# Mutating a nanobody against an isochorismatase family protein

The target is an isochorismatase family protein from an Acidobacteriota bacterium: MKHPSILNPRRAALAVIDMQEAFRPMIEGFADYAQRIAVLVQACRTLNVPILVTEQYPKGLGHTVAEIAAHLPEDLTPLEKLTFSACGVQEFDTQLRERHAEQVIVCGIEAHICVSQTVHDLLRLGYQVQLASDAIAARLPQNRDVALQKMTSHGAVMSSVEMAVFELCGAAGTDEFKQIQRLVKELR

The starting nanobody, numbered sequentially along its chain: QVQLQESGGGLVQAGGSLRLSCKASGILSDSYLLTWYRQAPGKERELVALILYGDLTVTVDSVKGRFTISRDNVQNTVYLEMNNLKPEDTAVYYCNAIDLDTGEEYWGQGTQVTVSS

A model of the two together, with the target as the first chain:
Amino acid sequence: MKHPSILNPRRAALAVIDMQEAFRPMIEGFADYAQRIAVLVQACRTLNVPILVTEQYPKGLGHTVAEIAAHLPEDLTPLEKLTFSACGVQEFDTQLRERHAEQVIVCGIEAHICVSQTVHDLLRLGYQVQLASDAIAARLPQNRDVALQKMTSHGAVMSSVEMAVFELCGAAGTDEFKQIQRLVKELR
Amino acid sequence: QVQLQESGGGLVQAGGSLRLSCKASGILSDSYLLTWYRQAPGKERELVALILYGDLTVTVDSVKGRFTISRDNVQNTVYLEMNNLKPEDTAVYYCNAIDLDTGEEYWGQGTQVTVSS
Repeated sequence: MKHPSILNPRRAALAVIDMQEAFRPMIEGFADYAQRIAVLVQACRTLNVPILVTEQYPKGLGHTVAEIAAHLPEDLTPLEKLTFSACGVQEFDTQLRERHAEQVIVCGIEAHICVSQTVHDLLRLGYQVQLASDAIAARLPQNRDVALQKMTSHGAVMSSVEMAVFELCGAAGTDEFKQIQRLVKELR
Repeated sequence: QVQLQESGGGLVQAGGSLRLSCKASGILSDSYLLTWYRQAPGKERELVALILYGDLTVTVDSVKGRFTISRDNVQNTVYLEMNNLKPEDTAVYYCNAIDLDTGEEYWGQGTQVTVSS
């Protein structure tokens, strides 16, 4: 029996928040963040971890960037929202509950706006939230830093893409582990 | 409830300029997504420009470099500065606001812009 803060692929879900084209020129290192999220998405697919994707006002801000979208399940439809928090879209919570998610891995943008408000709502709803901190960004680095501090102060668990992926995988010596190793090498 | 009222439309010759204003009855905080739309005769309403989070602006390609969206928080007003106007810019222009805390959407009644050749 593992500590409750270790990710379990049967109880986890991934939430990708607002990784849309309009933000690409505004966030320093956006391509690196998108690549890390693409790795996380592929790992979750390999391990059968459910994935949710949100888009803020996509008719004005564009859709989820191709680096990530290319790896999403074909039947996944991003959840469009007009609210800061993803929990303002009832389908977001509904999908988490239908998949029996207890742990939510969060990545995306912006750390201090939609990410932070989504994380706080998830914590209020009783989910364990894991922050893939190297896959959470903001236009100004100090806002990212403040947001991570606030979320952890209120009970979110600090993590990283590589940490989350290996916790979900759980063991060496499997076919899944070999696939996960290959994916993680892309982070280097 | 927020009420939006556009003004500044009119008839202008091609190459000319207009500044549209959208005054709100309540405070337009940075929590509002603010958008200008337009609708030409016989066509669907289309997005022209937006402000998100008070400072992120997006302008569609067809008007990029000619139109600028801005806001004045003290006056509770959103502007659309339109330069080098073309006949194809002829449309009713609508102001839109979405309260990102609640998801509630508000529309103005529109102001006509007519660009003659």

All structures and binding effects here are computed predictions, not measurements.

## Design 1

Q: The nanobody's Leu33, in CDR1, rests against the target's Tyr57. What happens with tyrosine in place of Leu33?

A: The design scores far below the starting sequence, which remains the incumbent. No reliable complex emerges, perhaps because the larger ring does not fit.

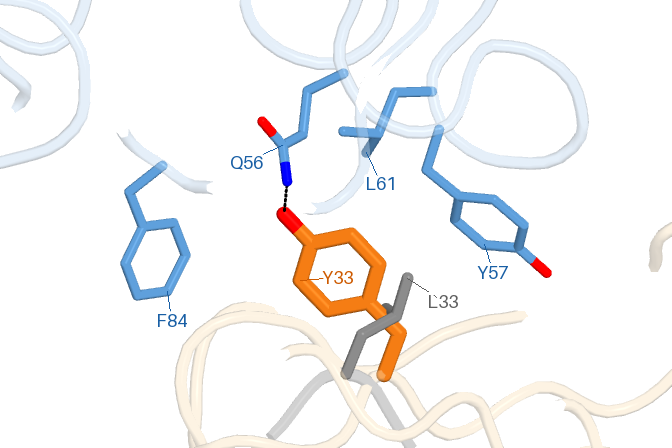
Tyrosine in place of Leu33 near Tyr57, with the old side chain gray, the new one orange and target residues blue. Here and below, any dashes link polar atoms that lie close in one sampled model; some don't hold up in repeat predictions, and the text doesn't count them.

## Design 2

Q: In CDR2, Tyr53 contacts the target's Phe23, Phe84 and Ile113, and Leu56 its Phe23, Met26 and Arg139. In CDR3, Leu100 touches the target's Leu82 and Phe84, sharing a backbone hydrogen bond with the latter. What about phenylalanine in place of Tyr53, methionine in place of Leu56 and histidine in place of Leu100?

A: The predicted effect is negative. Phe53 keeps its partners, and Met56 trades Arg139 for Ala22. His100 hydrogen-bonds to the target's Gln56 and Leu82 backbone but loses the bond to Phe84, one possible cause.

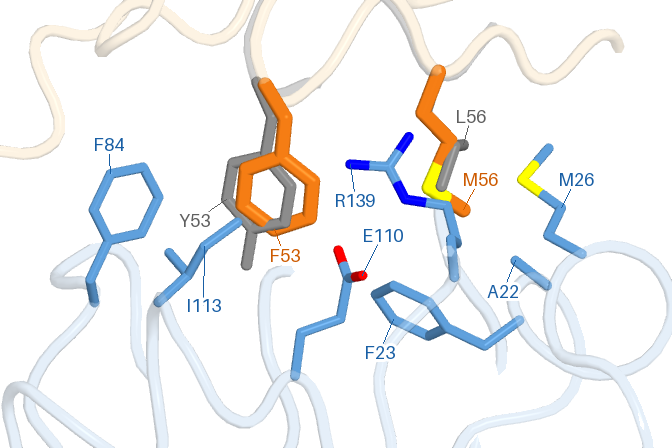
Phenylalanine in place of Tyr53 and methionine in place of Leu56, near the target's Phe23, Met26 and Phe84.

## Design 3

Q: How does methionine in place of Leu56 fare alone, beside the target's Phe23, Met26 and Arg139?

A: The ranking is essentially unchanged, and the incumbent stays. Methionine again gains Ala22 and loses Arg139, apparently an even trade between similar hydrophobic side chains.

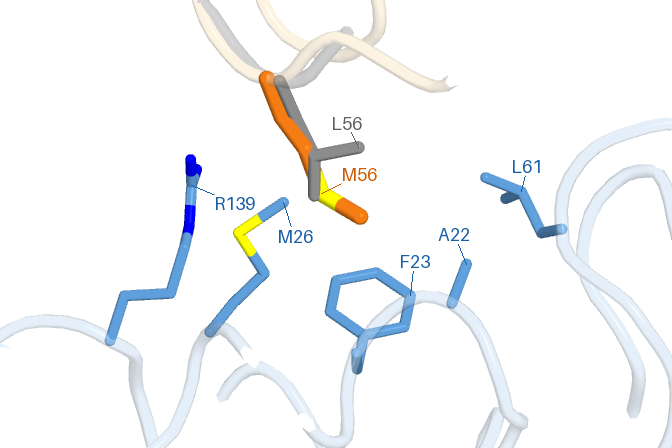
Methionine in place of Leu56, near the target's Ala22, Phe23 and Met26.

## Design 4

Q: Val58 in CDR2 grazes the target's Ala22, Gly60 and Leu61, while Ile98 in CDR3 meets its Tyr57 and Leu82. What follows from tyrosine in place of Val58 and phenylalanine in place of Ile98?

A: This is expected to be a much weaker binder. Its placement is uncertain, and either ring could be too bulky.

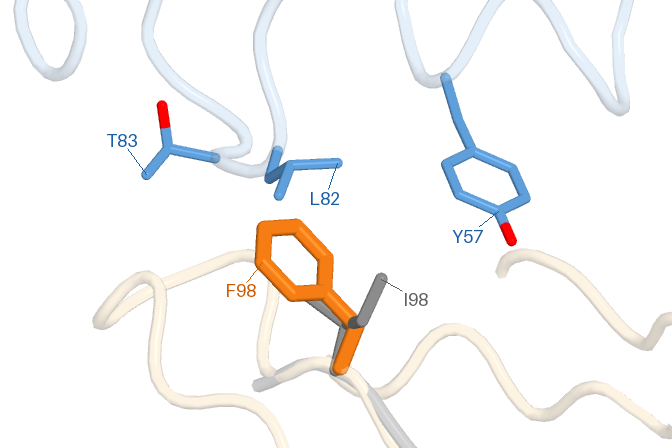
Phenylalanine in place of Ile98, overlaid on the earlier pose beside the target's Tyr57 and Leu82.

## Design 5

Q: Leu52 in CDR2 lies against the target's Phe23 and Leu61. What does isoleucine in place of Leu52 do?

A: The modelled interaction gets stronger, making this the incumbent. Ile52 keeps Leu61 and exchanges Phe23 for the target's Gln56. Neighboring Tyr53 now hydrogen-bonds to Gln56 and touches the target's Cys114, though Ile98 leaves Tyr57. Branching nearer the backbone may seat the loop better.

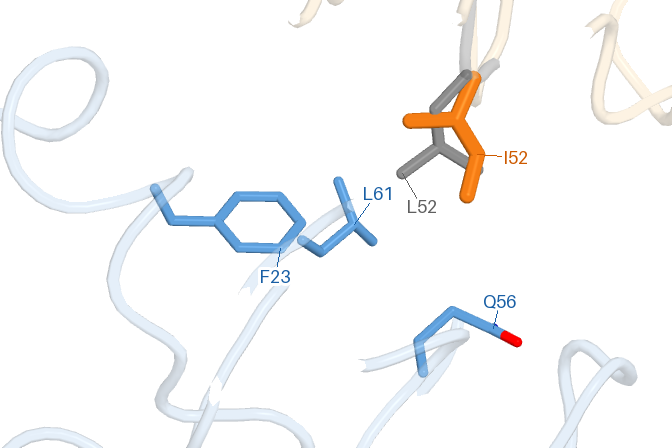
Isoleucine in place of Leu52, near the target's Phe23, Gln56 and Leu61.

## Design 6

Q: In CDR3, Asp99 skims the target's Leu82 and Asp101 touches its Phe84. What about tyrosine in place of both Asp99 and Asp101?

A: The design ranks higher and becomes the incumbent. Both tyrosines keep the same partners, while Ile98 regains the target's Tyr57 and Leu100 loses Leu82. A ring plausibly suits Phe84 better than a carboxylate, but neither mutation can be credited separately.

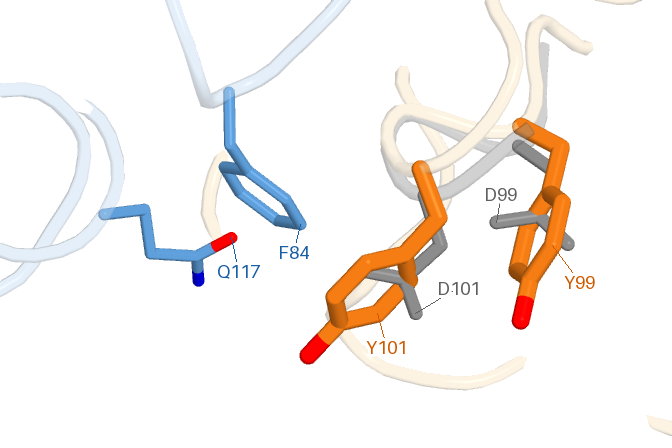
Tyrosines in place of Asp99 and Asp101, with the target's Phe84 and Gln117.

## Design 7

Q: Val58 only brushes the target's Ala22, Gly60 and Leu61. Does proline in place of Val58 matter?

A: The predicted effect is strongly negative. Pro58 no longer reaches Ala22, the nanobody's Leu50 loses Leu61, and its Leu56 loses Arg139. Proline restricts the backbone and may distort CDR2.

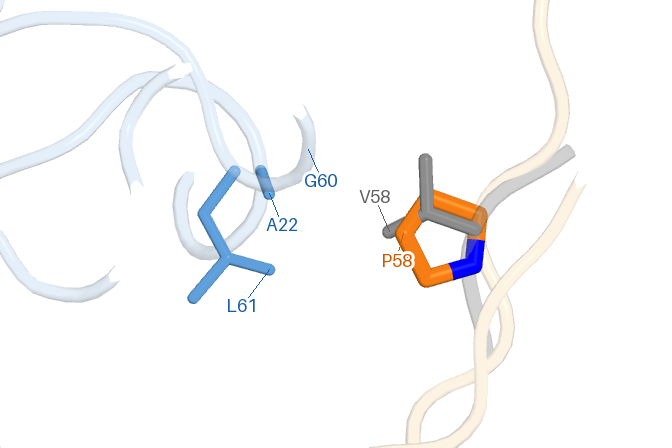
Proline in place of Val58, near the target's Ala22, Gly60 and Leu61.

## Design 8

Q: Leu50 in CDR2 covers the target's Tyr57, Gly60 and Leu61, Val58 borders that patch, and Ile98 meets its Tyr57 and Leu82. How do glutamate in place of both Leu50 and Val58 and asparagine in place of Ile98 fare?

A: The design ranks far lower, with no dependable binding geometry. Burying charged or polar groups against this largely nonpolar surface is probably costly.

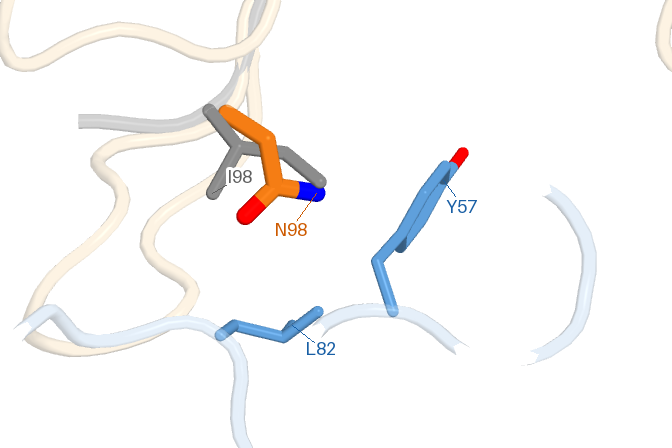
Asparagine in place of Ile98, overlaid on the earlier pose near the target's Tyr57 and Leu82.

## Design 9

Q: Tyr53 sits among the target's Phe23, Phe84, Ile113 and Cys114 and hydrogen-bonds to its Gln56. What happens with phenylalanine in place of Tyr53?

A: It scores about level with the incumbent, which stays. Phe53 keeps those neighbors without the Gln56 bond, and its backbone bonds to the target's Arg139, which Leu56 stops touching. The hydroxyl seems dispensable.

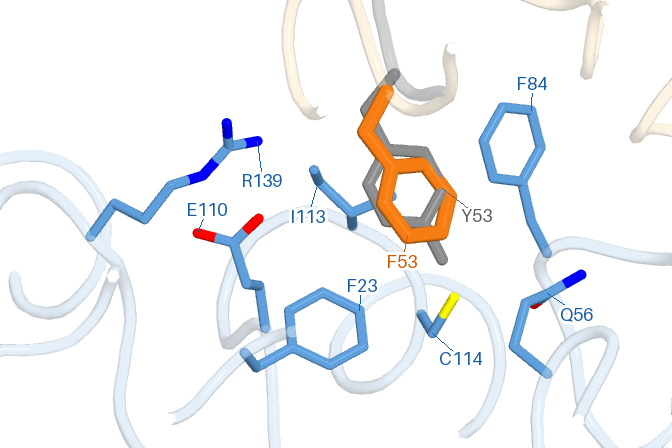
Phenylalanine in place of Tyr53, among the target's Phe23, Phe84 and Ile113.

## Design 10

Q: Ser31 in CDR1 touches the target's Phe84, while Leu33 and Ile98 share its Tyr57. What about alanine in place of Ser31, histidine in place of Leu33 and leucine in place of Ile98?

A: The modelled interaction gets much weaker, and no trustworthy pose results. Another ring at position 33 is suspect, given design 1, but the cause is not isolated.

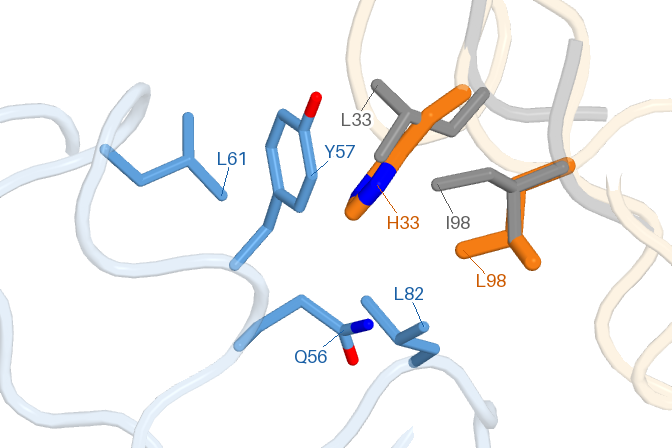
Leucine in place of Ile98 and histidine in place of Leu33, overlaid on the earlier pose near the target's Tyr57 and Leu82.

## Design 11

Q: Leu100 touches the target's Phe84 and bonds to it backbone to backbone. What does histidine in place of Leu100 do alone?

A: The design scores below the incumbent. His100 still touches Phe84 but bonds to the target's Leu82 backbone instead, and Tyr101 bonds to its Gln117. Ser31 loses Phe84, Ile98 loses Tyr57, and Tyr53 loses its Gln56 bond. These losses may outweigh the gains.

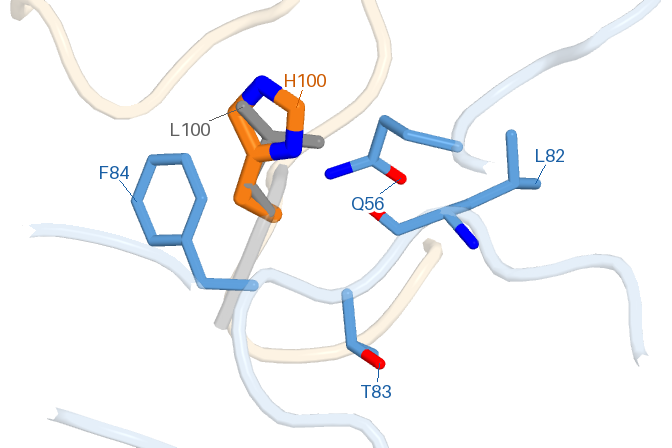
Histidine in place of Leu100, near the target's Leu82 and Phe84.

## Design 12

Q: Leu50 lies on the target's Tyr57, Gly60 and Leu61, and Tyr53 and Tyr101 both touch its Phe84. What follows from asparagine in place of Leu50, serine in place of Tyr53 and phenylalanine in place of Tyr101?

A: A much weaker binder is expected, with no convincing complex. Losing hydrophobic bulk at positions 50 and 53 is a plausible reason.

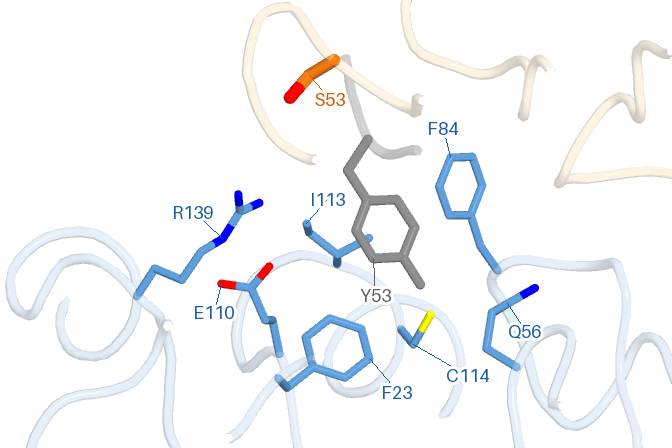
Serine in place of Tyr53, overlaid on the earlier pose near the target's Phe23, Phe84 and Ile113.

## Design 13

Q: Ser31 meets the target's Phe84, Ile52 its Gln56 and Leu61, and Gly103 in CDR3 just reaches its Leu82 and Thr83. How do asparagine in place of Ser31, leucine in place of Ile52 and alanine in place of Gly103 fare?

A: The design ranks lower. Asn31 keeps Phe84 and Ala103 settles against Leu82, but Leu52 retains only Leu61, and Ile98 leaves Tyr57. Tyr53 loses the Gln56 bond and Cys114 contact gained in design 5, suggesting that the return to leucine contributes.

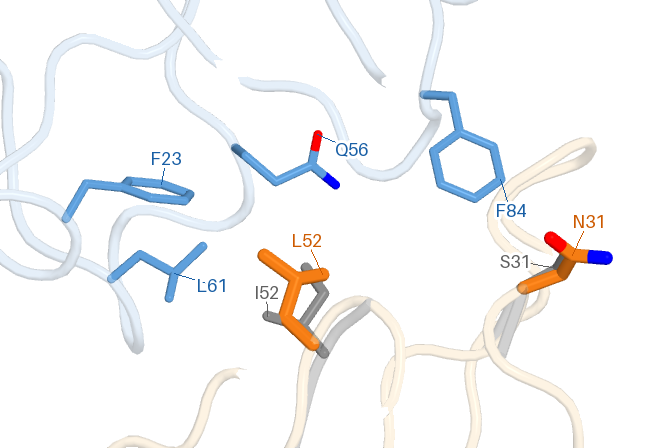
Leucine in place of Ile52 and asparagine in place of Ser31, near the target's Gln56, Leu61 and Phe84.

## Design 14

Q: Leu50 adjoins the target's Tyr57, while Tyr53 and Leu100 contact its Phe84. What about valine in place of Leu50, leucine in place of Tyr53 and histidine in place of Leu100?

A: The predicted effect is sharply negative, and the pose is unreliable. Positions 50 and 53 stay hydrophobic but shrink, so size and shape may matter too.

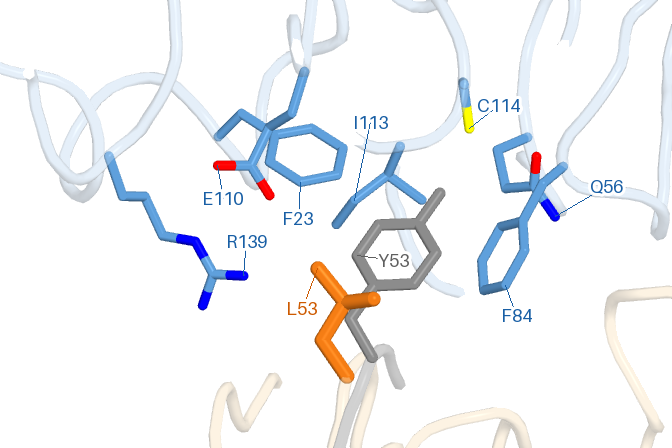
Leucine in place of Tyr53, near the target's Phe23, Phe84 and Ile113.

## Design 15

Q: Leu100 bonds to the target's Phe84, and Gly103 skirts its Leu82 and Thr83. What happens with histidine in place of Leu100 and glutamate in place of Gly103?

A: The design roughly ties with the incumbent, which stays. His100 and Tyr101 bond as in design 11, while the nanobody's Thr35 replaces its Leu47 against Tyr57. Glu103 lies along Leu82 and Thr83, and this added contact may offset the histidine's cost.

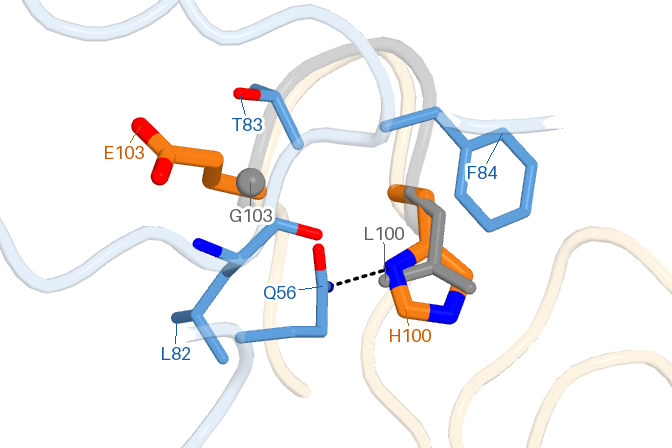
Histidine in place of Leu100 and glutamate in place of Gly103, near the target's Leu82, Thr83 and Phe84.

## Design 16

Q: Leu56 touches the target's Phe23, Met26 and Arg139, Leu100 its Phe84, and Gly103 the edge of Leu82 and Thr83. What about methionine in place of Leu56, histidine in place of Leu100 and glutamate in place of Gly103?

A: It scores above the incumbent and replaces it. His100 and Glu103 sit as in design 15, though Leu50 loses Leu61. Met56 now gains Ala22 while keeping Arg139. Methionine is the only difference from design 15 yet was neutral in design 3, so its benefit seems to depend on the other mutations.

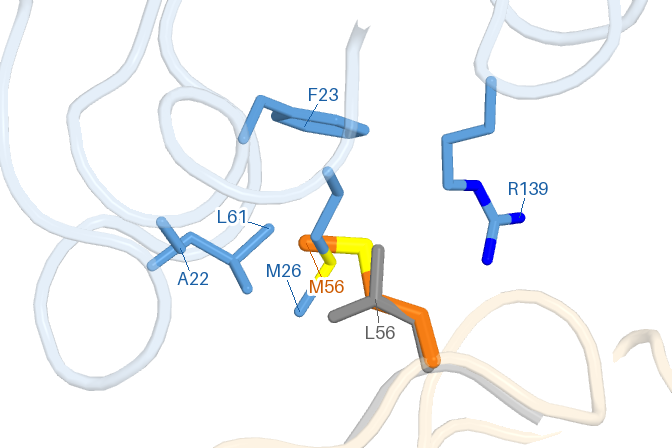
Methionine in place of Leu56, near the target's Ala22, Phe23, Met26 and Arg139.

## What the target wants

Design 16 is the best overall, with a confidently modelled interface and a rank far above the start. It carries Ile52, Met56, Tyr99, His100, Tyr101 and Glu103: QVQLQESGGGLVQAGGSLRLSCKASGILSDSYLLTWYRQAPGKERELVALIIYGDMTVTVDSVKGRFTISRDNVQNTVYLEMNNLKPEDTAVYYCNAIYHYTEEEYWGQGTQVTVSS

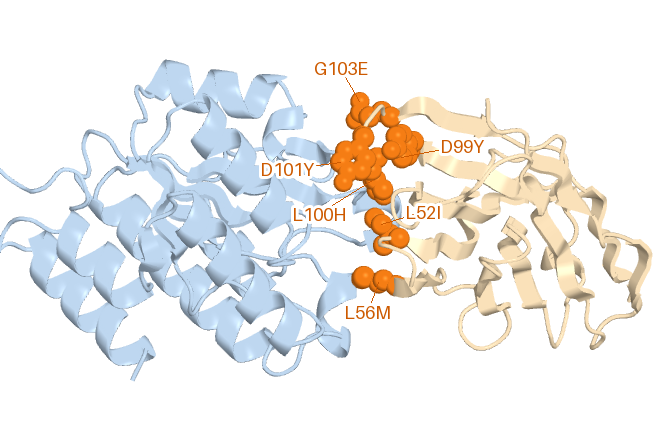
The final complex, with the target pale blue, the nanobody pale orange and mutated side chains as orange spheres.

The predictions favor hydrophobic side chains of closely matched shape. Around the target's Tyr57, that means keeping the nanobody's Leu33 and Leu50, with framework Tyr37 supplying a hydrogen bond. In CDR2, they favor isoleucine at 52 against the target's Leu61, an aromatic ring at 53 among its Phe23, Phe84 and Ile113, and methionine at 56 beside its Met26. The nanobody's Asp55 retains a salt bridge with the target's Arg139.

In CDR3, Ile98 and Glu103 cover the target's Leu82, and Tyr101, introduced with Tyr99, meets its Phe84 and Gln117. His100 is favored only alongside Met56 and Glu103.

The predictions argue against tyrosine at 33 and proline at 58. Smaller or more polar replacements at 50, nonaromatic ones at 53 and changes at 98 also look risky, although they appear only in combination with other mutations.